# Antibody Fv design against an Arcanobacterium YbjN domain-containing protein

Target sequence: MAWFKKNKDTLTPSPVTIERVKQVFDNNEWTFDVDEERDNTLLTGFDGRFTVVRLIEESNILTIATYGTGAILPAERFGEALAWANNWNKETVFGTAHPHVDDDNDLIMNVDVSFPLEAGATDEQLERYVGLSVSLNVQAIDKYIEDLQIPQPEQNENE

Starting Fv, numbered sequentially along each chain: VH: QVQLKESGPGLVAPSQSLSITCTVSGFSLTFYGVHWVRQPPGKGLEWLGVILSDGYKLYNSALMSRVSISKDNSKSQVFLKMKSLQTDDTAMYYCARQNIFKDWPGSVMDYWGQGTSVTVSS VL: QAVVTQESALTTSPGETVTLTCRSSTGAVGKRNYANWVQEKPDHLFTGLIGGTKPTVPGVPARFSGSLIGDKAALTITGAQTEDEAIYFCALSSFSKSVFGGGTKLTVL

This is the structural model for those sequences.
Amino acid sequence: MAWFKKNKDTLTPSPVTIERVKQVFDNNEWTFDVDEERDNTLLTGFDGRFTVVRLIEESNILTIATYGTGAILPAERFGEALAWANNWNKETVFGTAHPHVDDDNDLIMNVDVSFPLEAGATDEQLERYVGLSVSLNVQAIDKYIEDLQIPQPEQNENE
Amino acid sequence: QVQLKESGPGLVAPSQSLSITCTVSGFSLTFYGVHWVRQPPGKGLEWLGVILSDGYKLYNSALMSRVSISKDNSKSQVFLKMKSLQTDDTAMYYCARQNIFKDWPGSVMDYWGQGTSVTVSS
Amino acid sequence: QAVVTQESALTTSPGETVTLTCRSSTGAVGKRNYANWVQEKPDHLFTGLIGGTKPTVPGVPARFSGSLIGDKAALTITGAQTEDEAIYFCALSSFSKSVFGGGTKLTVL
Repeated sequence: MAWFKKNKDTLTPSPVTIERVKQVFDNNEWTFDVDEERDNTLLTGFDGRFTVVRLIEESNILTIATYGTGAILPAERFGEALAWANNWNKETVFGTAHPHVDDDNDLIMNVDVSFPLEAGATDEQLERYVGLSVSLNVQAIDKYIEDLQIPQPEQNENE
Repeated sequence: QVQLKESGPGLVAPSQSLSITCTVSGFSLTFYGVHWVRQPPGKGLEWLGVILSDGYKLYNSALMSRVSISKDNSKSQVFLKMKSLQTDDTAMYYCARQNIFKDWPGSVMDYWGQGTSVTVSS
Repeated sequence: QAVVTQESALTTSPGETVTLTCRSSTGAVGKRNYANWVQEKPDHLFTGLIGGTKPTVPGVPARFSGSLIGDKAALTITGAQTEDEAIYFCALSSFSKSVFGGGTKLTVL
């Protein structure tokens, strides 16, 4: 009797592994690359934004980071970006925004969230953690672009 | 108008290094990534790697010890470097724009350059 | 290890519907990958056509469509035209990493 099992494994917290995170992606039909240089790291993109999902094995922390792809500014605007990020972080429960200046003097806004999962998670919790994180991180980047009036490519019909 | 144009050395001796430049126009490298692809004579296409708009890089696993991709956003240039060339590295080399899907995870190679011919010969 | 397989050649006539396929040696297309279809015309003129099921650029003719048929990706040209004579490559992609097939030479007589 199939319903008799009632998905016991999905209701009981279990250790989080990168394979369980991959299963969340498979359940949503989301494709990804596995990073060959960093352990337990998946590479993907949502709404045109580069996203990195990583399980830090030593501490069992799941981190979802979304990059401000398409919202790169000159490094001179760092103070403006920092003020925006501080205000976002003050007003928002999830999705920590922080500006970063790379080696090319390009200012990139990154947004991430981390979950300490040493006690494990149910399948439903893990699905929720990943899904909520990617959604909120993209929303933060979109708001950043809107608030700083960052120029975007002309809208394209094949989107 | 979106354009990509490859420029390379043409002829390279075996064991030497290759450098190819992809110059782009009509779009910003701060919005789009760029793939590198090659086609040996009479053969199909081989994906070499990609540099994303934020500078992250992914490579063909079989070639990653020899291939390096970098860029200069302000010059609208993407660079491919390969070391330890052999005669079977003779190919047309292309760059192509990466566009990340808006609705779901994934990307496409939408606009391509005309390619540059590289011959590795003694 | 994955090998991407396409028909080596197909022949059609103007006005006919033709379907090109793209198969992976490691399983059905569509679970953890999707097809990028690219057209090569003479002299090394490459153009993206279809990513997944959608046209990649403005100006891709509506006669080109992408789909999954069984365990393969498919490119369908509904009402082929003489200018569609070209080589068509399938790349199976997981996000950015891609593996190309050998290409299909389409002849339109």

All structures and effects on binding described here are computed predictions, not measurements.

## 1. Heavy-chain D54I

With D54I in heavy-chain CDR-H2, predicted affinity increases. Asp54 lies against target Phe50 and hydrogen-bonds to target Thr69. Isoleucine gives up that bond, keeps Phe50 and adds target Tyr67, while nearby heavy-chain Tyr56 trades its contacts with target Asp35 and Phe50 for Val52. An aromatic surface probably suits a hydrophobic side chain better than a carboxylate, which is costly to strip of water. This design becomes the baseline.

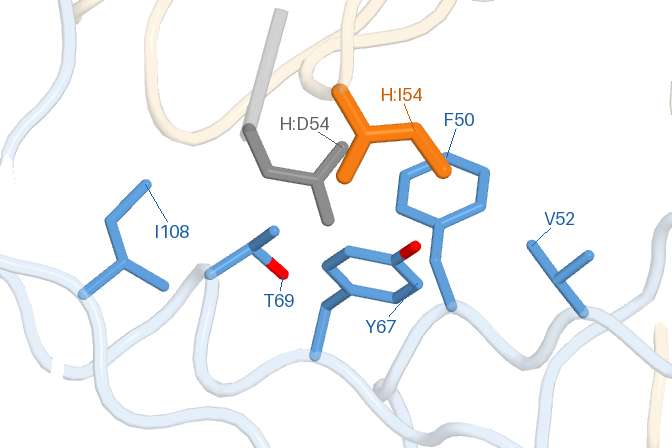
Heavy-chain D54I, with the old side chain in gray, the new one in orange and target Phe50, Val52, Tyr67, Thr69 and Ile108 in blue. The close-ups each come from a single predicted structure, whose polar contacts are dashed; the discussion ignores those that don't recur across predictions.

## 2. Light-chain P58N

The light-chain substitution P58N, in CDR-L2, leaves predicted affinity about the same. Pro58 has no stable contact here, and asparagine only grazes target Asn158 and Glu159. Heavy-chain Lys102 picks up target Glu157, but contacts with this probably flexible tail seem to be worth little. Pro58 stays.

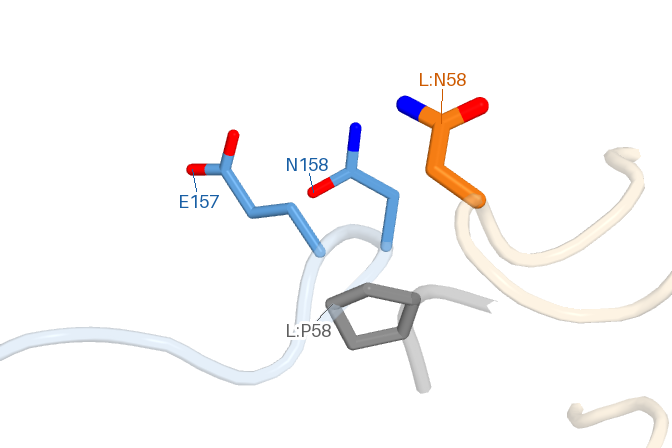
Light-chain P58N near target Glu157 and Asn158, with the old binder superposed on the new pose.

## 3. Heavy-chain L58E

L58E in heavy-chain CDR-H2 comes out level with the baseline in the prediction. Leu58 rests against target Asp33, Glu36 and Leu43, whereas glutamate, perhaps repelled by the two acids, holds no lasting contact. The pose shifts, and new contacts, including heavy-chain Ile54 with target Ile108, may offset the loss. Leucine is retained.

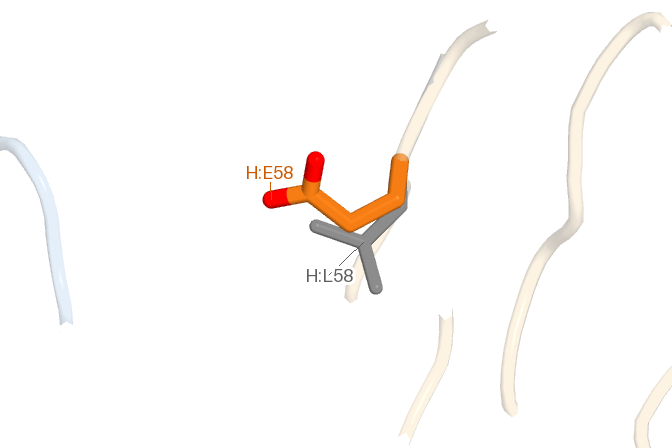
Heavy-chain L58E, with the old binder overlaid on the new pose and no target residue near enough to draw.

## 4. Heavy-chain F101G

F101G in heavy-chain CDR-H3 comes out ahead in the prediction. Phe101 only brushes target Asp47 and Gly48, and glycine just skims Gly48. Next door, heavy-chain Ile100 gains target Arg49, although heavy-chain Asn73 loses target Asp104 and heavy-chain Leu58 loses target Glu36. Removing a bulky, little-used ring and freeing the backbone may let the loop settle closer. The baseline now carries D54I and F101G.

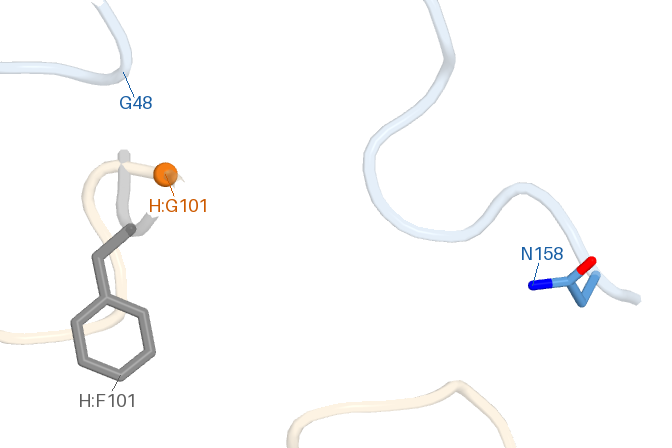
Heavy-chain F101G with target Gly48 and Asn158.

## 5. Heavy-chain D103N

Predicted affinity is essentially unchanged by heavy-chain D103N. Neither aspartate nor asparagine at this CDR-H3 position engages the target consistently. Dropping a negative charge might help against an acidic protein, but this one appears too remote to matter, and Asp103 remains.

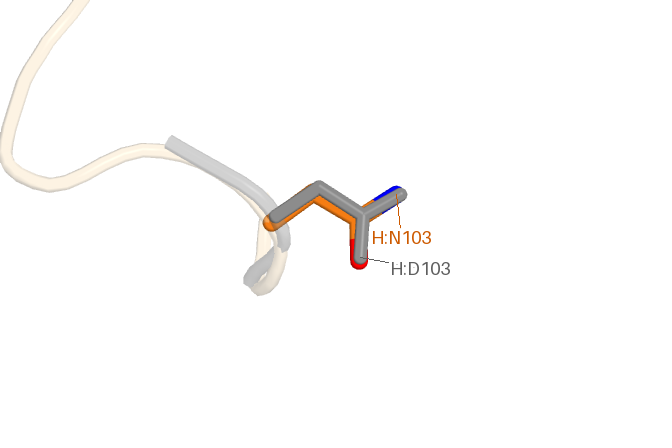
Heavy-chain D103N, with no target residue close enough to show.

## 6. Light-chain K97G

With K97G in light-chain CDR-L3, predicted affinity decreases sharply. Lys97 forms a salt bridge with target Glu36, lies against target Asp33 and hydrogen-bonds to it through the backbone. Glycine keeps none of this, and the Fv adopts a different pose. The long cationic side chain probably anchors the loop on this acidic stretch, and glycine may also loosen the backbone. The substitution is dropped.

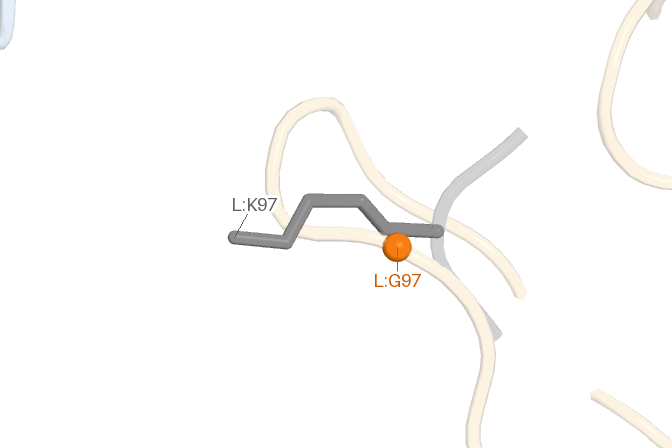
Light-chain K97G, with the old binder superposed on the new pose and no target residue within drawing range.

## 7. Light-chain K97R

K97R at the same light-chain position comes out neither ahead nor behind in the prediction. Arginine preserves the salt bridge to target Glu36 and the backbone hydrogen bond with target Asp33, though not the packing against it. Together with round 6, this suggests that the site needs a long, positively charged side chain and accepts either one. The baseline keeps lysine.

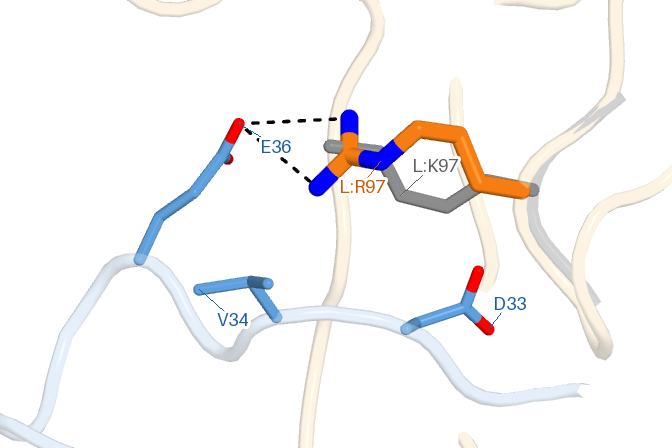
Light-chain K97R beside target Asp33, Val34 and Glu36.

## 8. Heavy-chain I100N

The CDR-H3 substitution heavy-chain I100N makes little difference to predicted affinity. Ile100 covers target Gly48, Arg49 and Phe50, while asparagine makes only glancing contact with Gly48. Heavy-chain Tyr56 regains target Asp35 and Phe50 at the expense of Val52, which may compensate. The isoleucine's packing therefore looks dispensable, but Ile100 stays in the baseline.

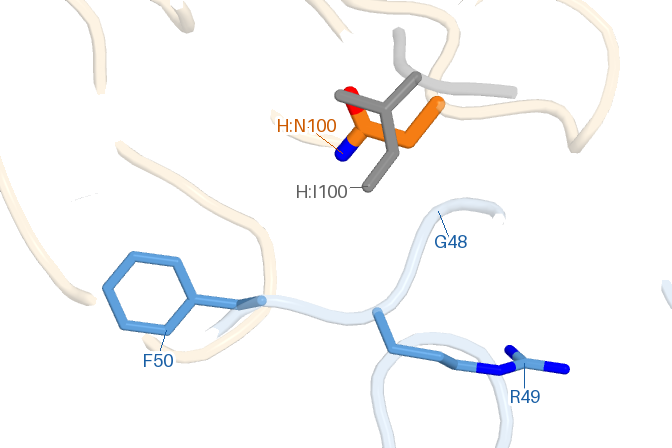
Heavy-chain I100N with target Gly48, Arg49 and Phe50.

## 9. Light-chain S96A

For S96A in light-chain CDR-L3, predicted affinity holds steady. Ser96 hydrogen-bonds to target Asp33 through the backbone, and alanine does the same, so the hydroxyl appears unnecessary. Neighbouring light-chain Phe95 adds a contact with target Leu43 without evident benefit. Serine is kept.

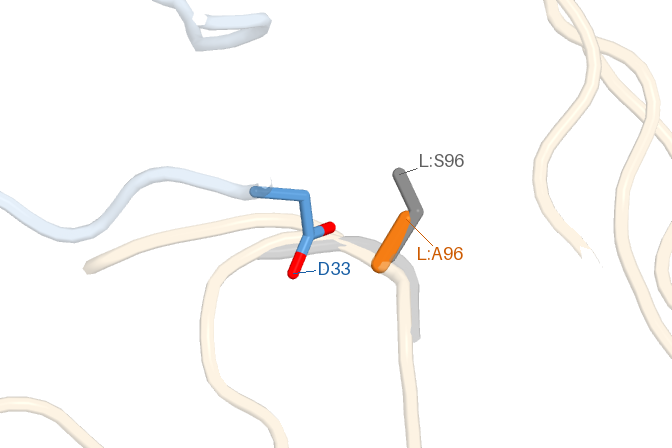
Light-chain S96A next to target Asp33.

## 10. Light-chain S94N

Light-chain S94N, also in CDR-L3, roughly ties with the baseline in the prediction. Ser94 makes a backbone-to-backbone hydrogen bond with target Phe32 and another hydrogen bond with target Asp33. Asparagine loses both and sits only loosely against target residues 31 to 33. New contacts from heavy-chain Thr30 and Asn73 to target Asp106 and Asp104, respectively, may make up the difference. The baseline is unchanged.

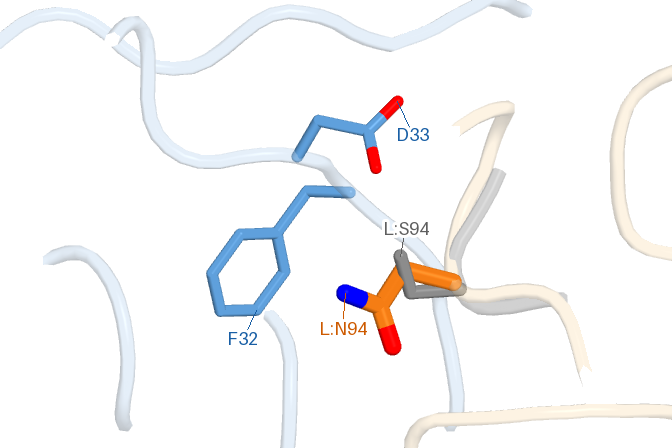
Light-chain S94N with target Phe32 and Asp33.

## 11. Heavy-chain Y56R

Y56R in heavy-chain CDR-H2 comes out far behind in the prediction. Tyr56 packs against target Arg38, Leu43 and Val52. Arginine replaces this with salt bridges to target Asp35 and Glu37, and brings its charge close to the like charge of Arg38. The salt bridges, probably exposed to water, seem a poor return for the lost ring packing and the added repulsion. Tyr56 stays.

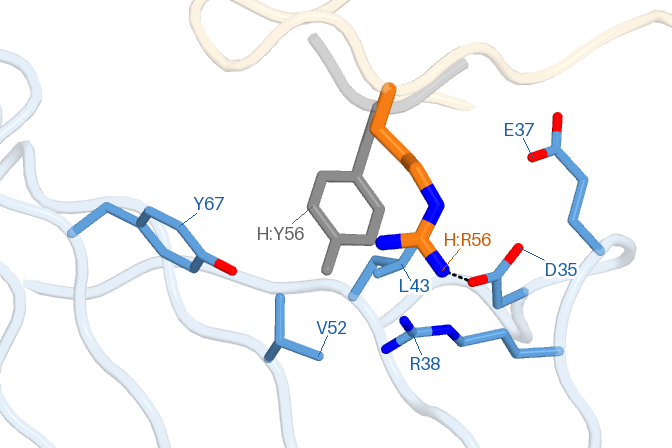
Heavy-chain Y56R among target Asp35, Glu37, Arg38, Leu43, Val52 and Tyr67.

## 12. Heavy-chain S53I

Predicted affinity hardly moves with S53I in heavy-chain CDR-H2. Ser53 is only just within reach of target Phe50 and Thr69, and isoleucine packs against both. Heavy-chain Thr30 and Phe31 also gain contacts, but heavy-chain Ile100 loses target Arg49 and Phe50. The extra bulk may simply redistribute the packing, and it is not carried forward.

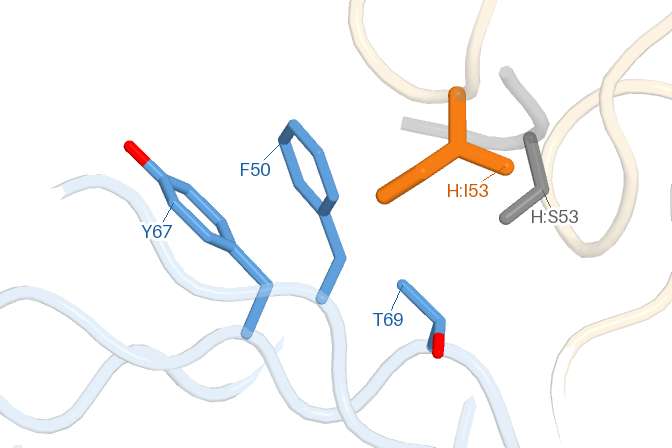
Heavy-chain S53I with target Phe50, Tyr67 and Thr69.

## 13. Heavy-chain L58Y

Predicted affinity decreases steeply with heavy-chain L58Y. In the current baseline, this CDR-H2 leucine fits against target Asp33 and Leu43. With tyrosine, the complex cannot be modelled reliably, so its contacts offer no explanation. Since glutamate is tolerated in round 3, albeit on an earlier baseline, the ring's bulk is a likelier cause than the loss of leucine's packing. Leu58 is retained.

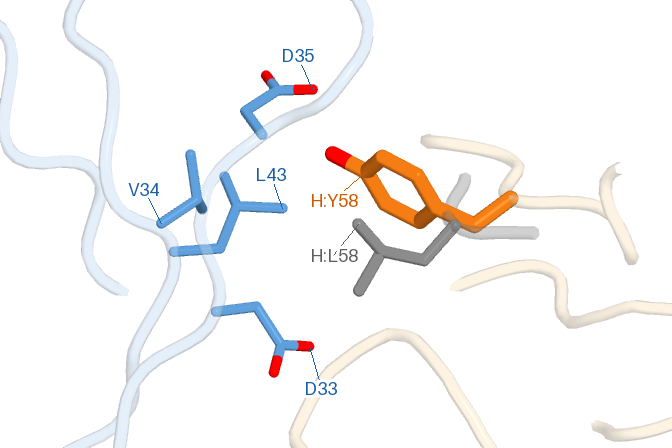
Heavy-chain L58Y with target Asp33, Val34, Asp35 and Leu43.

## 14. Light-chain Y34S

Y34S in light-chain CDR-L1 finishes about even in the prediction. Tyr34 leans on target Thr31, and the much shorter serine loses touch with the target. Light-chain Ser94 gains a backbone hydrogen bond with Thr31, while heavy-chain Ile100 loses target Gly48 and Arg49. The tyrosine's contact appears peripheral or replaceable, and the baseline stands.

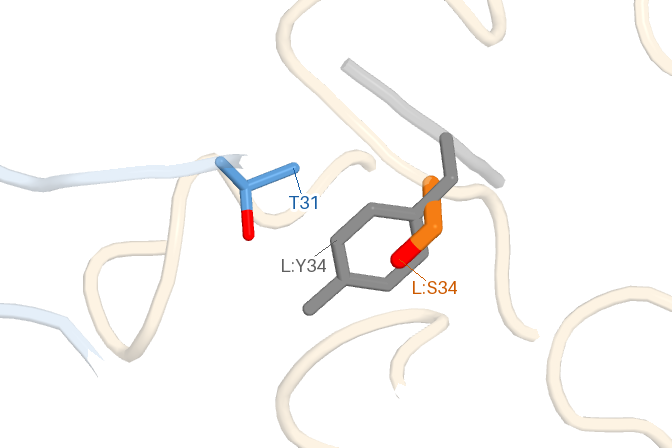
Light-chain Y34S near target Thr31.

## 15. Light-chain S94Y

The CDR-L3 substitution light-chain S94Y comes out behind in the prediction. Like asparagine in round 10, tyrosine forfeits the serine's hydrogen bonds with target Phe32 and Asp33 and only skirts residues 31 to 33. Because asparagine carries no clear penalty, those bonds alone cannot explain the decrease. More plausibly, the large ring fits poorly where the loop runs close to the target backbone. Ser94 is kept.

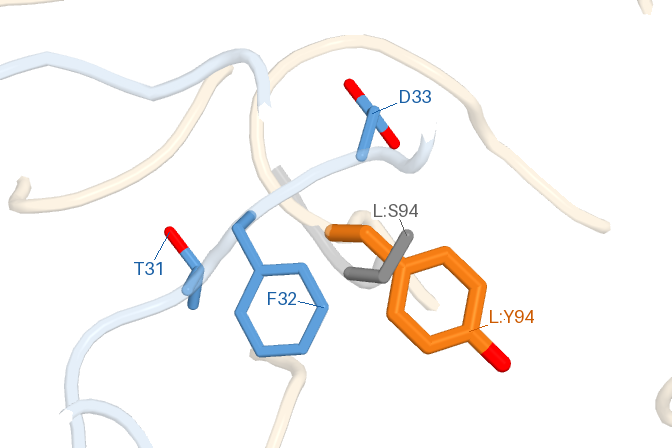
Light-chain S94Y alongside target Thr31, Phe32 and Asp33.

## The final design

The best design is the baseline from round 4, carrying heavy-chain D54I and F101G. It comes out far ahead of the starting Fv in the prediction, and its interface is modelled with confidence.

Final Fv: VH: QVQLKESGPGLVAPSQSLSITCTVSGFSLTFYGVHWVRQPPGKGLEWLGVILSIGYKLYNSALMSRVSISKDNSKSQVFLKMKSLQTDDTAMYYCARQNIGKDWPGSVMDYWGQGTSVTVSS VL: QAVVTQESALTTSPGETVTLTCRSSTGAVGKRNYANWVQEKPDHLFTGLIGGTKPTVPGVPARFSGSLIGDKAALTITGAQTEDEAIYFCALSSFSKSVFGGGTKLTVL

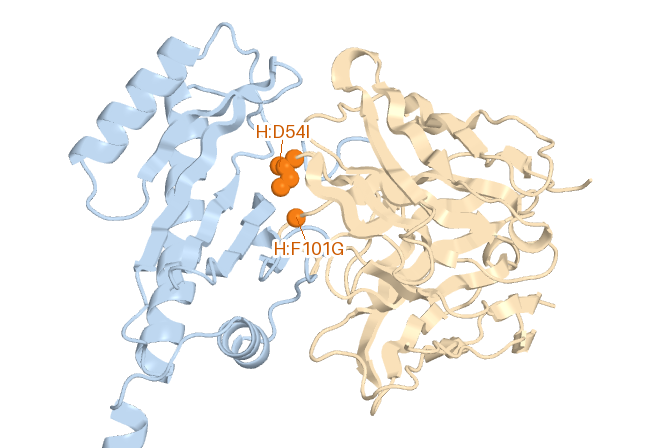
The whole final complex, with the target in pale blue, the Fv in pale orange and the side chains that differ from the start as orange spheres.

## What this target wants

The predictions favor hydrophobic packing on the target strands bearing Leu43, Phe50, Val52 and Tyr67. Heavy-chain CDR-H2 supplies it through Leu52, Ile54, Tyr56 and Leu58, joined at target Phe50 by light-chain Phe95, although Leu52 and Phe95 are untested. Heavy-chain position 54 does better with isoleucine than aspartate, and position 56 with tyrosine than arginine. In CDR-H3, glycine is favored over phenylalanine at heavy-chain position 101, beside target Gly48.

The other anchor is the acidic stretch from target Asp33 to Glu36. Here the predictions favor CDR-L3 hydrogen bonding through the backbone, lysine or arginine at light-chain position 97 to pair with target Glu36, and a compact side chain at light-chain position 94.

They disfavor glycine at light-chain 97, a positive charge at heavy-chain 56 beside target Arg38, and tyrosine at heavy-chain 58 or light-chain 94. The substitutions tried at heavy-chain 53, 100 and 103 and light-chain 34, 58 and 96 are tolerated but bring no predicted gain.